# Designing an antibody Fv against a bacterial tRNA/rRNA methyltransferase

Let's begin with a lysine. It sits on a beta strand of our target, a bacterial tRNA/rRNA methyltransferase, and offers an antibody a charged tip, a hydrocarbon stem and a backbone ready for hydrogen bonds.

Here is the target: MSYFVYIILCDNNRYYVGHTNNLESRFSRHLQKTGAKFTAQNKPIKILWQQEFNSEIEAIKREKQIKGWTKAKKEKLINKIWD

And here is our starting Fv: VH: EVQLVESGGGLVQPGGSLRLSCATSGFTFSLYDMSWVRQPPGKALEWLGFIRAVLLGGTTEYSASVKGRFSISRDNSQSILYLQMNTLRAEDSATYYCARESLRGNHLAYWGQGTSVTVSS VL: DIVMTQSPSSLAVSAGEKVTMSCKSSQSLFSKLFNKNLLAWYQQKPGQSPKLLIYWASRRASGVPDRFTGSGSGTDFTLTINGVQAEDLAVYYCKQELNGFTFGGGTKLELK

Structure prediction before any mutation:
């Protein structure tokens, strides 16, 4: 089973870090957790980074690691991706 | 490898409808915003619209030229992007491309080969 | 809509020459959210699909030769090809990616 860790850019210029094994279900939970305040102030704009895992334990570890970083350190990770 | 393959083009009469498909492979389709772009023969590229990734709400935006007539949808289980074209006009005759948007912006790093649509009576 | 104007509409140069082409937008393409100018350049060779060359005004896409250089900011952008080669025969399009995404009209490059 695949697990995804991701960084989302929101319209308040902040990053949201999360993980999921079901991308559609996770979007519904984003709306529920943030309610009207999220949809008014924290609208997701772009998925700037993602990493796939075969283990939920490793995905959770990675998520917790990234959540602890400054915005600048998250940006360094994001900027390593080359199109 | 990332592949995008358009299909469903052809000859159609003015006022008619046509649905284009873009079969995708080699990436996790549901994570990406996807665009449609067209090019009339001998003319410039024209962006038509996009559909957002699932985590971003799967919402759509359209250019003014096609808004209300065209709709973009996606089948994430089959990894297929669609363009429904209604009320077709002669000026809609073009090669139609699907393209994958980058995670890092709205630039189009991967393009299909295109499918031709001719609107003629 | 943001209007994109490219110039010249076409040009012809000899192999090995330096080519410069212009793309201007009707409003600034700088995004405070991305901290980038959201301008891309695409190459379309005869009979082929477009190919991404440059994004964020100046960053080369993967596999693009370093003879291609993007520059500019705000409303004024330039694509430079330093030492044009035969395979560079194409139409070049700029695209604004800030809002309602629009392409320029293209610049056709021909070799003498």
């Amino acid at each position: 089973m695949s697990y995804f860790v991701y960084i989302i850019l929101c319209d308040n210029n902040r990053y949201y870090v999360g993980h999921t094994n079901n991308l559609e279900s996770r979007f519904s939970r984003h709306l529920q957790k943030t309610g009207a305040k999220f949809t008014a102030q924290n609208k997701p704009i772009k998925i700037l980074w993602q990493q796939e895992f075969n283990s939920e334990i490793e995905a959770i570890k990675r998520e917790k690691q990234i959540k602890g970083w400054t915005k600048a350190k998250k940006e360094k990770l994001i900027n390593k991706i080359w199109d | 490898e990332v592949q995008l393959v358009e299909s469903g083009g052809g000859l159609v009469q003015p006022g008619g409808s046509l649905r284009l498909s873009c079969a995708t492979s080699g990436f996790t389709f549901s994570l990406y915003d996807m665009s449609w772009v067209r090019q009339p023969p001998g003319k410039a590229l024209e962006w038509l619209g996009f559909i957002r990734a699932v985590l971003l709400g799967g919402t759509t935006e359209y250019s003014a030229s096609v808004k209300g007539r065209f709709s973009i949808s996606r089948d994430n289980s089959q990894s297929i992007l669609y363009l429904q074209m209604n009320t077709l006009r002669a000026e809609d005759s073009a090669t139609y491309y699907c393209a994958r948007e980058s995670l890092r912006g709205n630039h189009l790093a991967y393009w299909g080969q295109g499918t031709s649509v001719t609107v003629s009576s | 809509d943001i209007v994109m104007t490219q110039s010249p509409s076409s040009l012809a140069v000899s192999a090995g020459e330096k080519v410069t082409m212009s793309c201007k937008s009707s409003q600034s393409l700088f995004s405070k959210l991305f901290n980038k100018n959201l301008l891309a350049w695409y190459q379309q060779k005869p009979g082929q699909s477009p190919k991404l060359l440059i994004y964020w005004a100046s960053r080369r896409a993967s596999g693009v030769p370093d003879r291609f250089t993007g520059s500019g900011s705000g409303t004024d952008f330039t694509l430079t090809i330093n030492g044009v080669q035969a395979e560079d025969l194409a139409v070049y399009y700029c695209k604004q990616e800030l809002n309602g995404f629009t392409f320029g009209g293209g610049t056709k490059l021909e070799l003498k």

That lysine is Lys46. Antibody residues always carry VH or VL, target residues go unprefixed, and numbering is sequential along each chain. Every structure and binding change we discuss is computed, not measured. Each trial alters the best design so far, which we call the template.

Trial 1. We put phenylalanine in place of VH Asp33, which forms a salt bridge with Lys46, and threonine in place of VH Leu103, which touches Ile47. Predicted affinity probably rises above the template's, so both substitutions stay. The ring lies against Lys46, while threonine meets Leu48 and hydrogen-bonds to its backbone. Either covering the lysine's stem or bonding to the strand could repay the lost salt bridge.

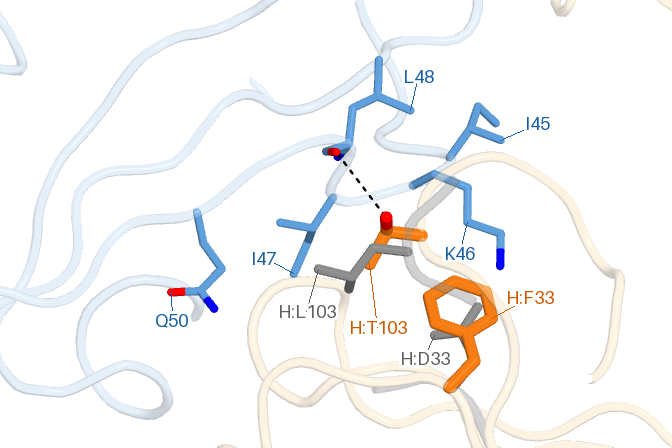
Phenylalanine at VH 33 and threonine at VH 103 near Lys46, Ile47 and Leu48, with old side chains gray, new ones orange and target residues blue. These views use one predicted model apiece and draw its polar contacts as dashes; only those that persist from model to model count as bonds in the text.

Trial 2. Phenylalanine goes in place of VH Leu31, which touches Phe4, Leu23 and Gln50. Valine replaces VL Leu33, against Leu9, Asp11, Asn13 and Ile45, and arginine replaces VL Ser62, backbone-bonded to Asp83. This mutant is expected to bind more avidly, and becomes the template. Phenylalanine adds Ile47, valine gives up Asn13, and arginine rests on Trp82 and bonds to its backbone. Fuller hydrophobic packing may help, though we cannot apportion the credit.

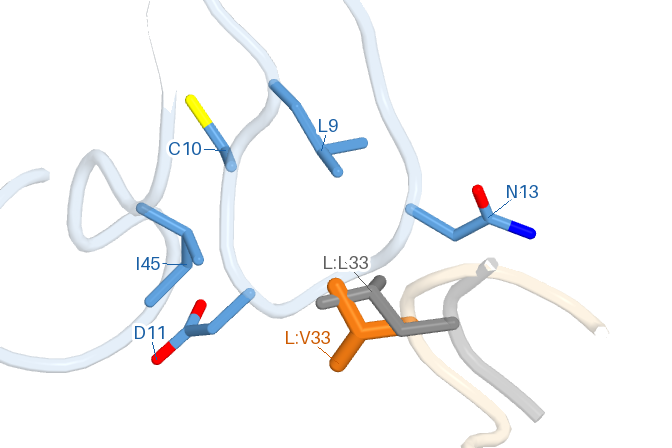
Valine in place of VL Leu33, near Leu9, Asp11 and Ile45.

Trial 3. We try tyrosine in place of VH Phe31, on the hydrophobic patch around Phe4, and glutamine in place of VL Arg62, on Trp82. Tryptophan also replaces VH Leu55, which contacts Tyr6, Ile8, Leu23, Arg26 and Ile47. Here's the takeaway: predicted binding deteriorates sharply. No reliable pose emerges, so crowding by the larger rings is only a guess.

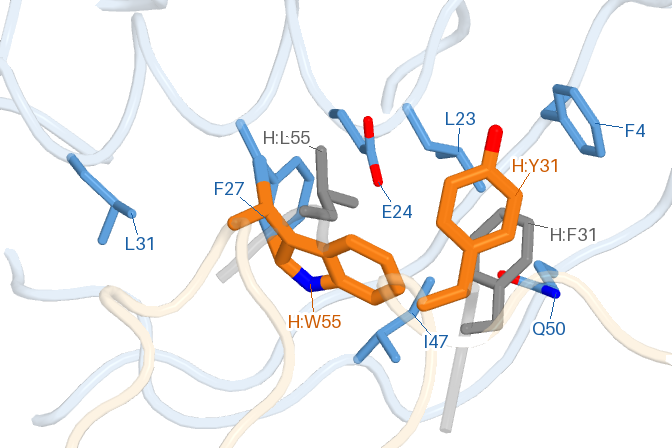
Tryptophan at VH 55 and tyrosine at VH 31, with Phe4, Leu23, Phe27 and Ile47.

Trial 4. We pair tyrosine in place of VH Phe31, on that same patch, with tryptophan in place of VH Leu56, which lies along Pro44 through Ile47. With these in place, the modelled binder appears to underperform the template badly. Its placement is uncertain, leaving no contacts to interpret.

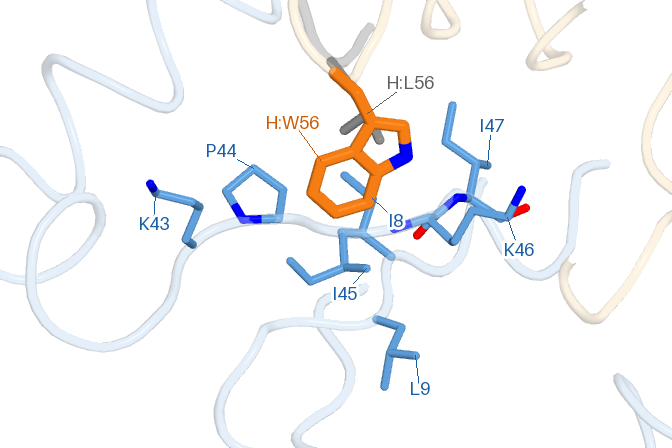
Tryptophan in place of VH Leu56, overlaid on the template's pose beside Pro44 through Ile47.

Trial 5. Leucine returns in place of VH Phe31, beside Phe4. Lysine replaces VH Leu56, beside Lys46, and alanine replaces VH Thr103, bonded to Leu48. This yields a binder predicted to grip far less firmly, with no dependable pose. The leucine was tolerated earlier, so suspicion falls on a positive charge near Lys46 or the missing threonine hydroxyl.

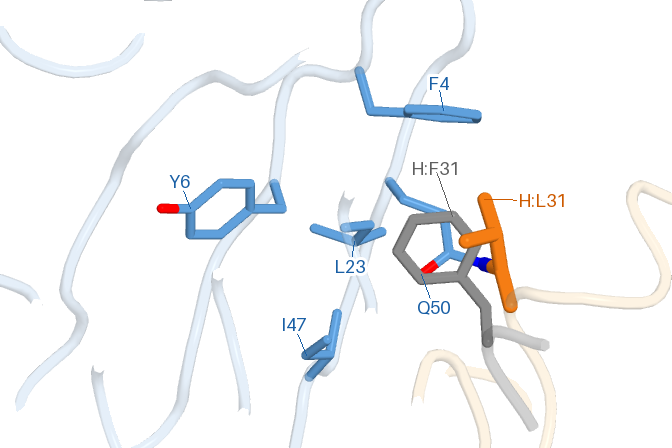
Leucine in place of VH Phe31, with Phe4, Leu23 and Ile47.

Trial 6. We put tyrosine in place of VH Phe31, on the Phe4 patch, aspartate in place of VH Phe33, on Lys46, and isoleucine in place of VL Phe34, on Leu9 and Lys46. According to the prediction, this variant binds far worse. Like the other variants with this tyrosine, it cannot be placed confidently. The hydroxyl may suit the patch poorly, although it never comes alone.

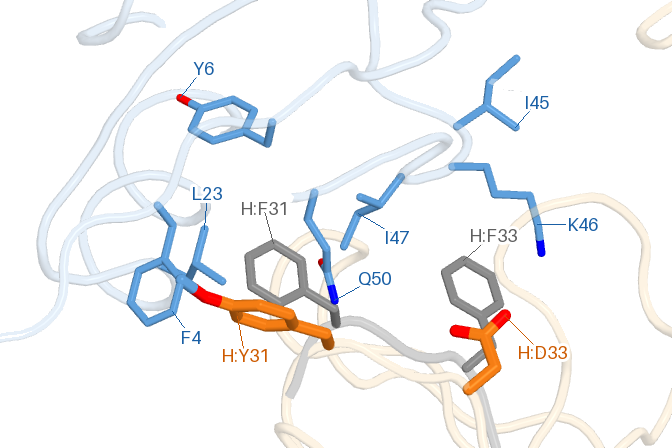
Tyrosine at VH 31 and aspartate at VH 33, with Phe4, Leu23 and Lys46.

Trial 7. Tyrosine goes in place of both VH Gly57, which grazes Phe27, and VH Arg104, which touches Ile78 and bonds to Asn79. Phenylalanine replaces VL Arg62, on Trp82. Computed affinity probably sinks far below the template's. VH Tyr57 reaches Ser28 and VH Tyr104 bonds to Ile81 and Asp83, but VL Phe62 only brushes Asp83. Meanwhile VH Leu55 loses Ile8 and Arg26, and VH Leu56 loses Lys46, so the new bonds may come at the expense of existing packing.

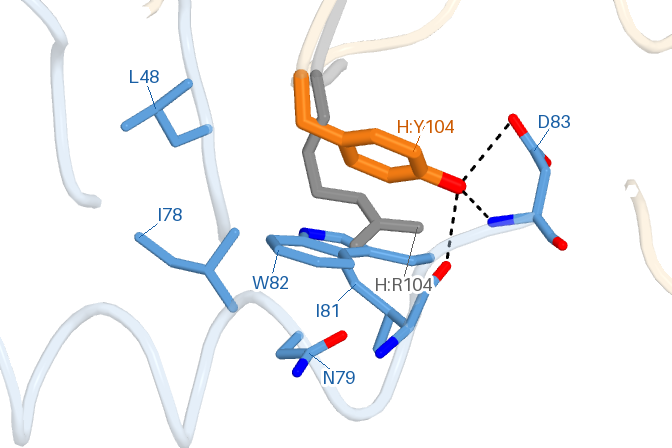
Tyrosine in place of VH Arg104, near Ile78, Asn79, Ile81 and Asp83.

Trial 8. We put leucine in place of both VH Ser102, whose backbone bonds to Lys46, and VL Phe34, which touches Leu9 and Lys46. The mutant should, by prediction, bind much less avidly. Without a trustworthy pose, we can only note that both substitutions alter the lysine's surroundings.

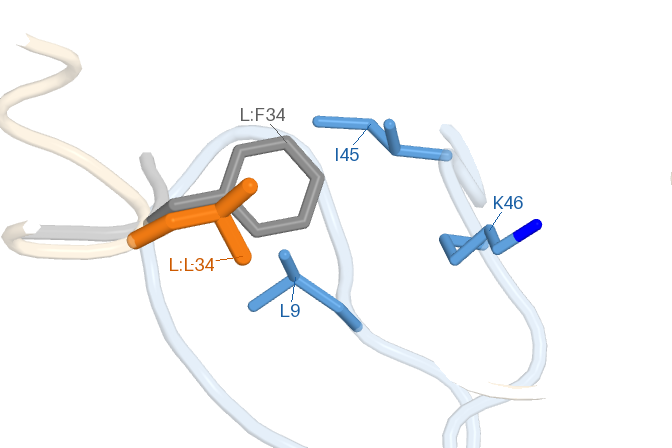
Leucine in place of VL Phe34, with Leu9, Ile45 and Lys46.

Trial 9. Alanine goes in place of VH Val54, against Leu23 and Glu24. Aspartate replaces VH Gly57, near Phe27, and leucine replaces VL Val33, against Leu9, Asp11 and Ile45. The takeaway: modelled binding deteriorates greatly. Neither new VH residue holds a steady contact, and the leucine trades Asp11 for Asn13. Lost packing on the helix is one plausible cause.

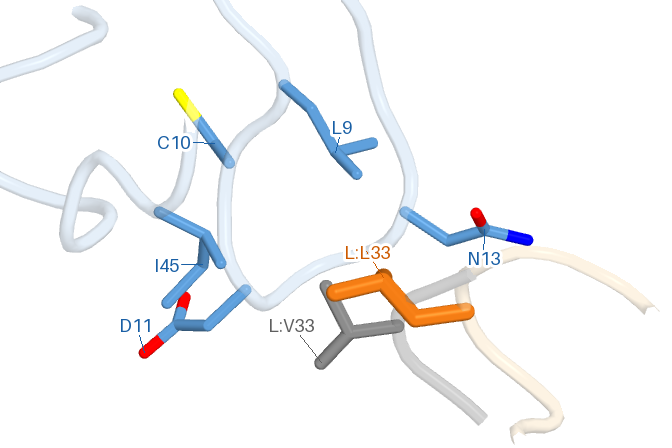
Leucine in place of VL Val33, near Leu9, Asn13 and Ile45.

Trial 10. We try glutamine in place of VH Phe31, on the Phe4 patch, leucine in place of VH Tyr32, which has no steady contact, and glutamate in place of VH Thr103, on Leu48. With these in place, the binder appears in the prediction to fall far short of the template. The pose is unresolved, but strongly polar side chains may be costly against these hydrophobic residues.

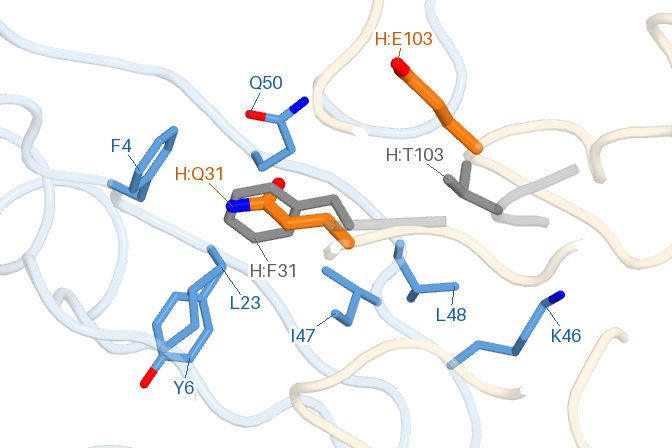
Glutamine at VH 31 and glutamate at VH 103, overlaid on the template's pose near Phe4, Ile47 and Leu48.

Trial 11. Leucine goes in place of VH Thr103, bonded to Leu48. Glycine replaces VH Ala109, which lacks a steady contact, and lysine replaces VL Val33, against Leu9, Asp11 and Ile45. This yields a binder expected to grip much less firmly. Leucine touches Ile47, Leu48 and Trp49 but forfeits the hydrogen bond, and lysine keeps only Ile45. Either loss could matter.

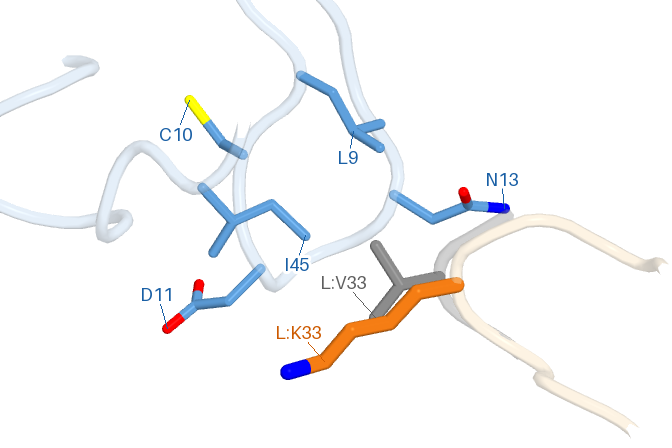
Lysine in place of VL Val33, with Leu9, Asp11 and Ile45.

Trial 12. We restore aspartate in place of VH Phe33, leucine in place of VH Thr103 and serine in place of VL Arg62. The outgoing residues touch Lys46, Leu48 and Trp82, respectively. According to the prediction, this variant binds far worse. The Lys46 salt bridge and Asp83 backbone bond return, but together seem a poor exchange for the contacts given up.

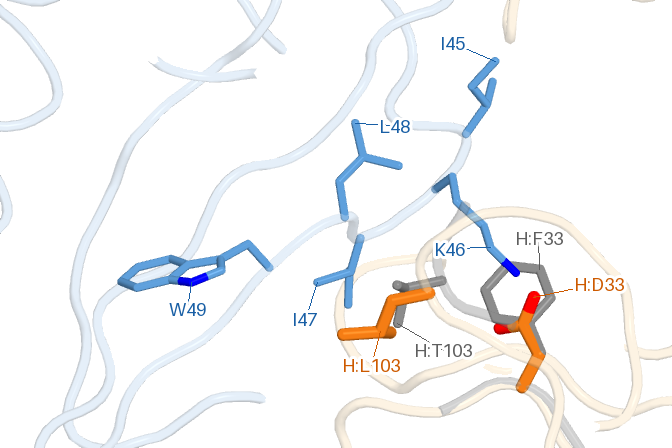
Leucine at VH 103 and aspartate at VH 33, near Lys46 through Trp49.

Trial 13. We put serine in place of VH Tyr32, which has no steady partner on the target, and aspartate in place of VH Gly57, at the edge of Phe27. Predicted affinity probably sinks far below the template's. Aspartate rests against Phe27, while VH Leu55 loses Leu23 and VH Arg104 loses Ile78. Perhaps the original residues help shape their loops.

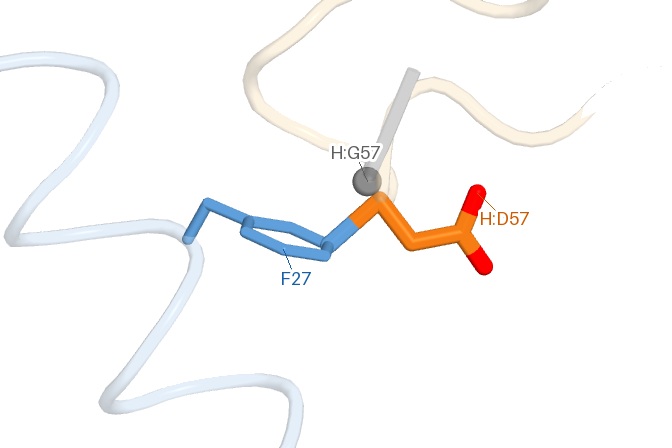
Aspartate in place of VH Gly57, beside Phe27.

Trial 14. Valine goes in place of VH Thr28, on Phe4. Tyrosine replaces VH Asn106, which skims Lys46, and leucine replaces VH Tyr110, which makes no steady contact. This mutant is expected to bind more avidly, and becomes the template. Valine keeps Phe4, tyrosine settles against Lys46, and leucine stays clear of the target. More nonpolar cover for Phe4 or Lys46 may explain the gain, though no substitution is tested alone.

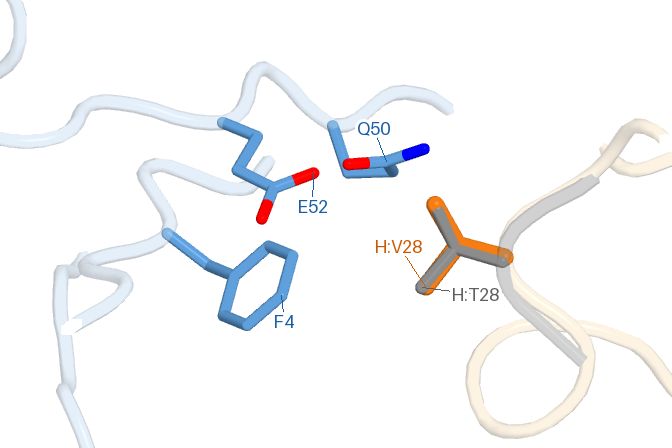
Valine in place of VH Thr28, near Phe4, Gln50 and Glu52.

Trial 15. We try glutamine in place of VH Val54, against Leu23 and Glu24, isoleucine in place of VH Gly105, whose backbone bonds to Lys46, and threonine in place of VL Arg60, which brushes Trp82. Here's the takeaway: computed binding deteriorates steeply. No clear pose explains why, though a branched side chain may not fit where the glycine sits.

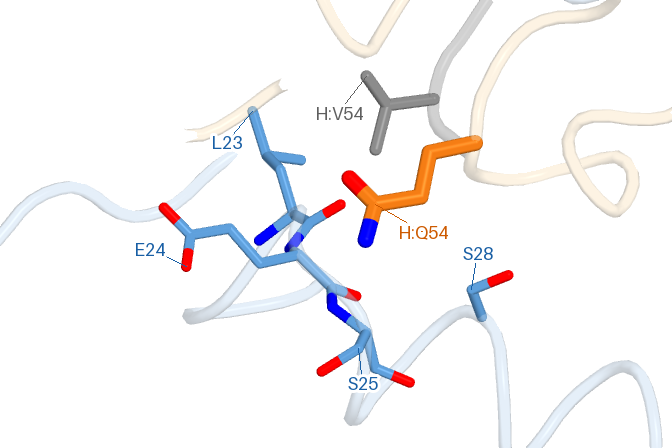
Glutamine in place of VH Val54, with Leu23 and Glu24.

Our best design, then, carries the substitutions from trials 1, 2 and 14. It is predicted to bind far better than the starting Fv, with moderate confidence in the modelled interface.

Here is its sequence: VH: EVQLVESGGGLVQPGGSLRLSCATSGFVFSFYFMSWVRQPPGKALEWLGFIRAVLLGGTTEYSASVKGRFSISRDNSQSILYLQMNTLRAEDSATYYCARESTRGYHLALWGQGTSVTVSS VL: DIVMTQSPSSLAVSAGEKVTMSCKSSQSLFSKVFNKNLLAWYQQKPGQSPKLLIYWASRRARGVPDRFTGSGSGTDFTLTINGVQAEDLAVYYCKQELNGFTFGGGTKLELK

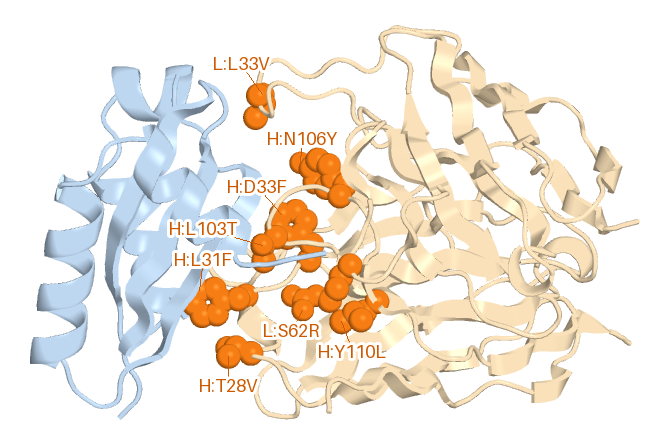
The final complex, with the target pale blue, the binder pale orange and side chains that differ from the start as orange spheres.

So what does this target want? Around Lys46, the predictions favor aromatic rings at VH 33, VH 106 and VL 34, alongside a salt bridge from VH Glu101 and backbone bonds from the small VH Ser102 and VH Gly105. Next door, they favor threonine at VH 103, bonding to the backbone of Leu48.

On the hydrophobic surface, they favor phenylalanine at VH 31, leucines at VH 55 and VH 56, and compact valines at VH 28, VH 54 and VL 33. At the target's C-terminal end, they favor arginines at VH 104 and VL 62.

Because the substitutions come in groups, the warnings are tentative. The predictions lean against polar groups at VH 31, tryptophan at VH 55 or VH 56, lysine at VH 56 or VL 33, replacing VH Gly57, and adding bulk where the antibody's backbone meets Lys46.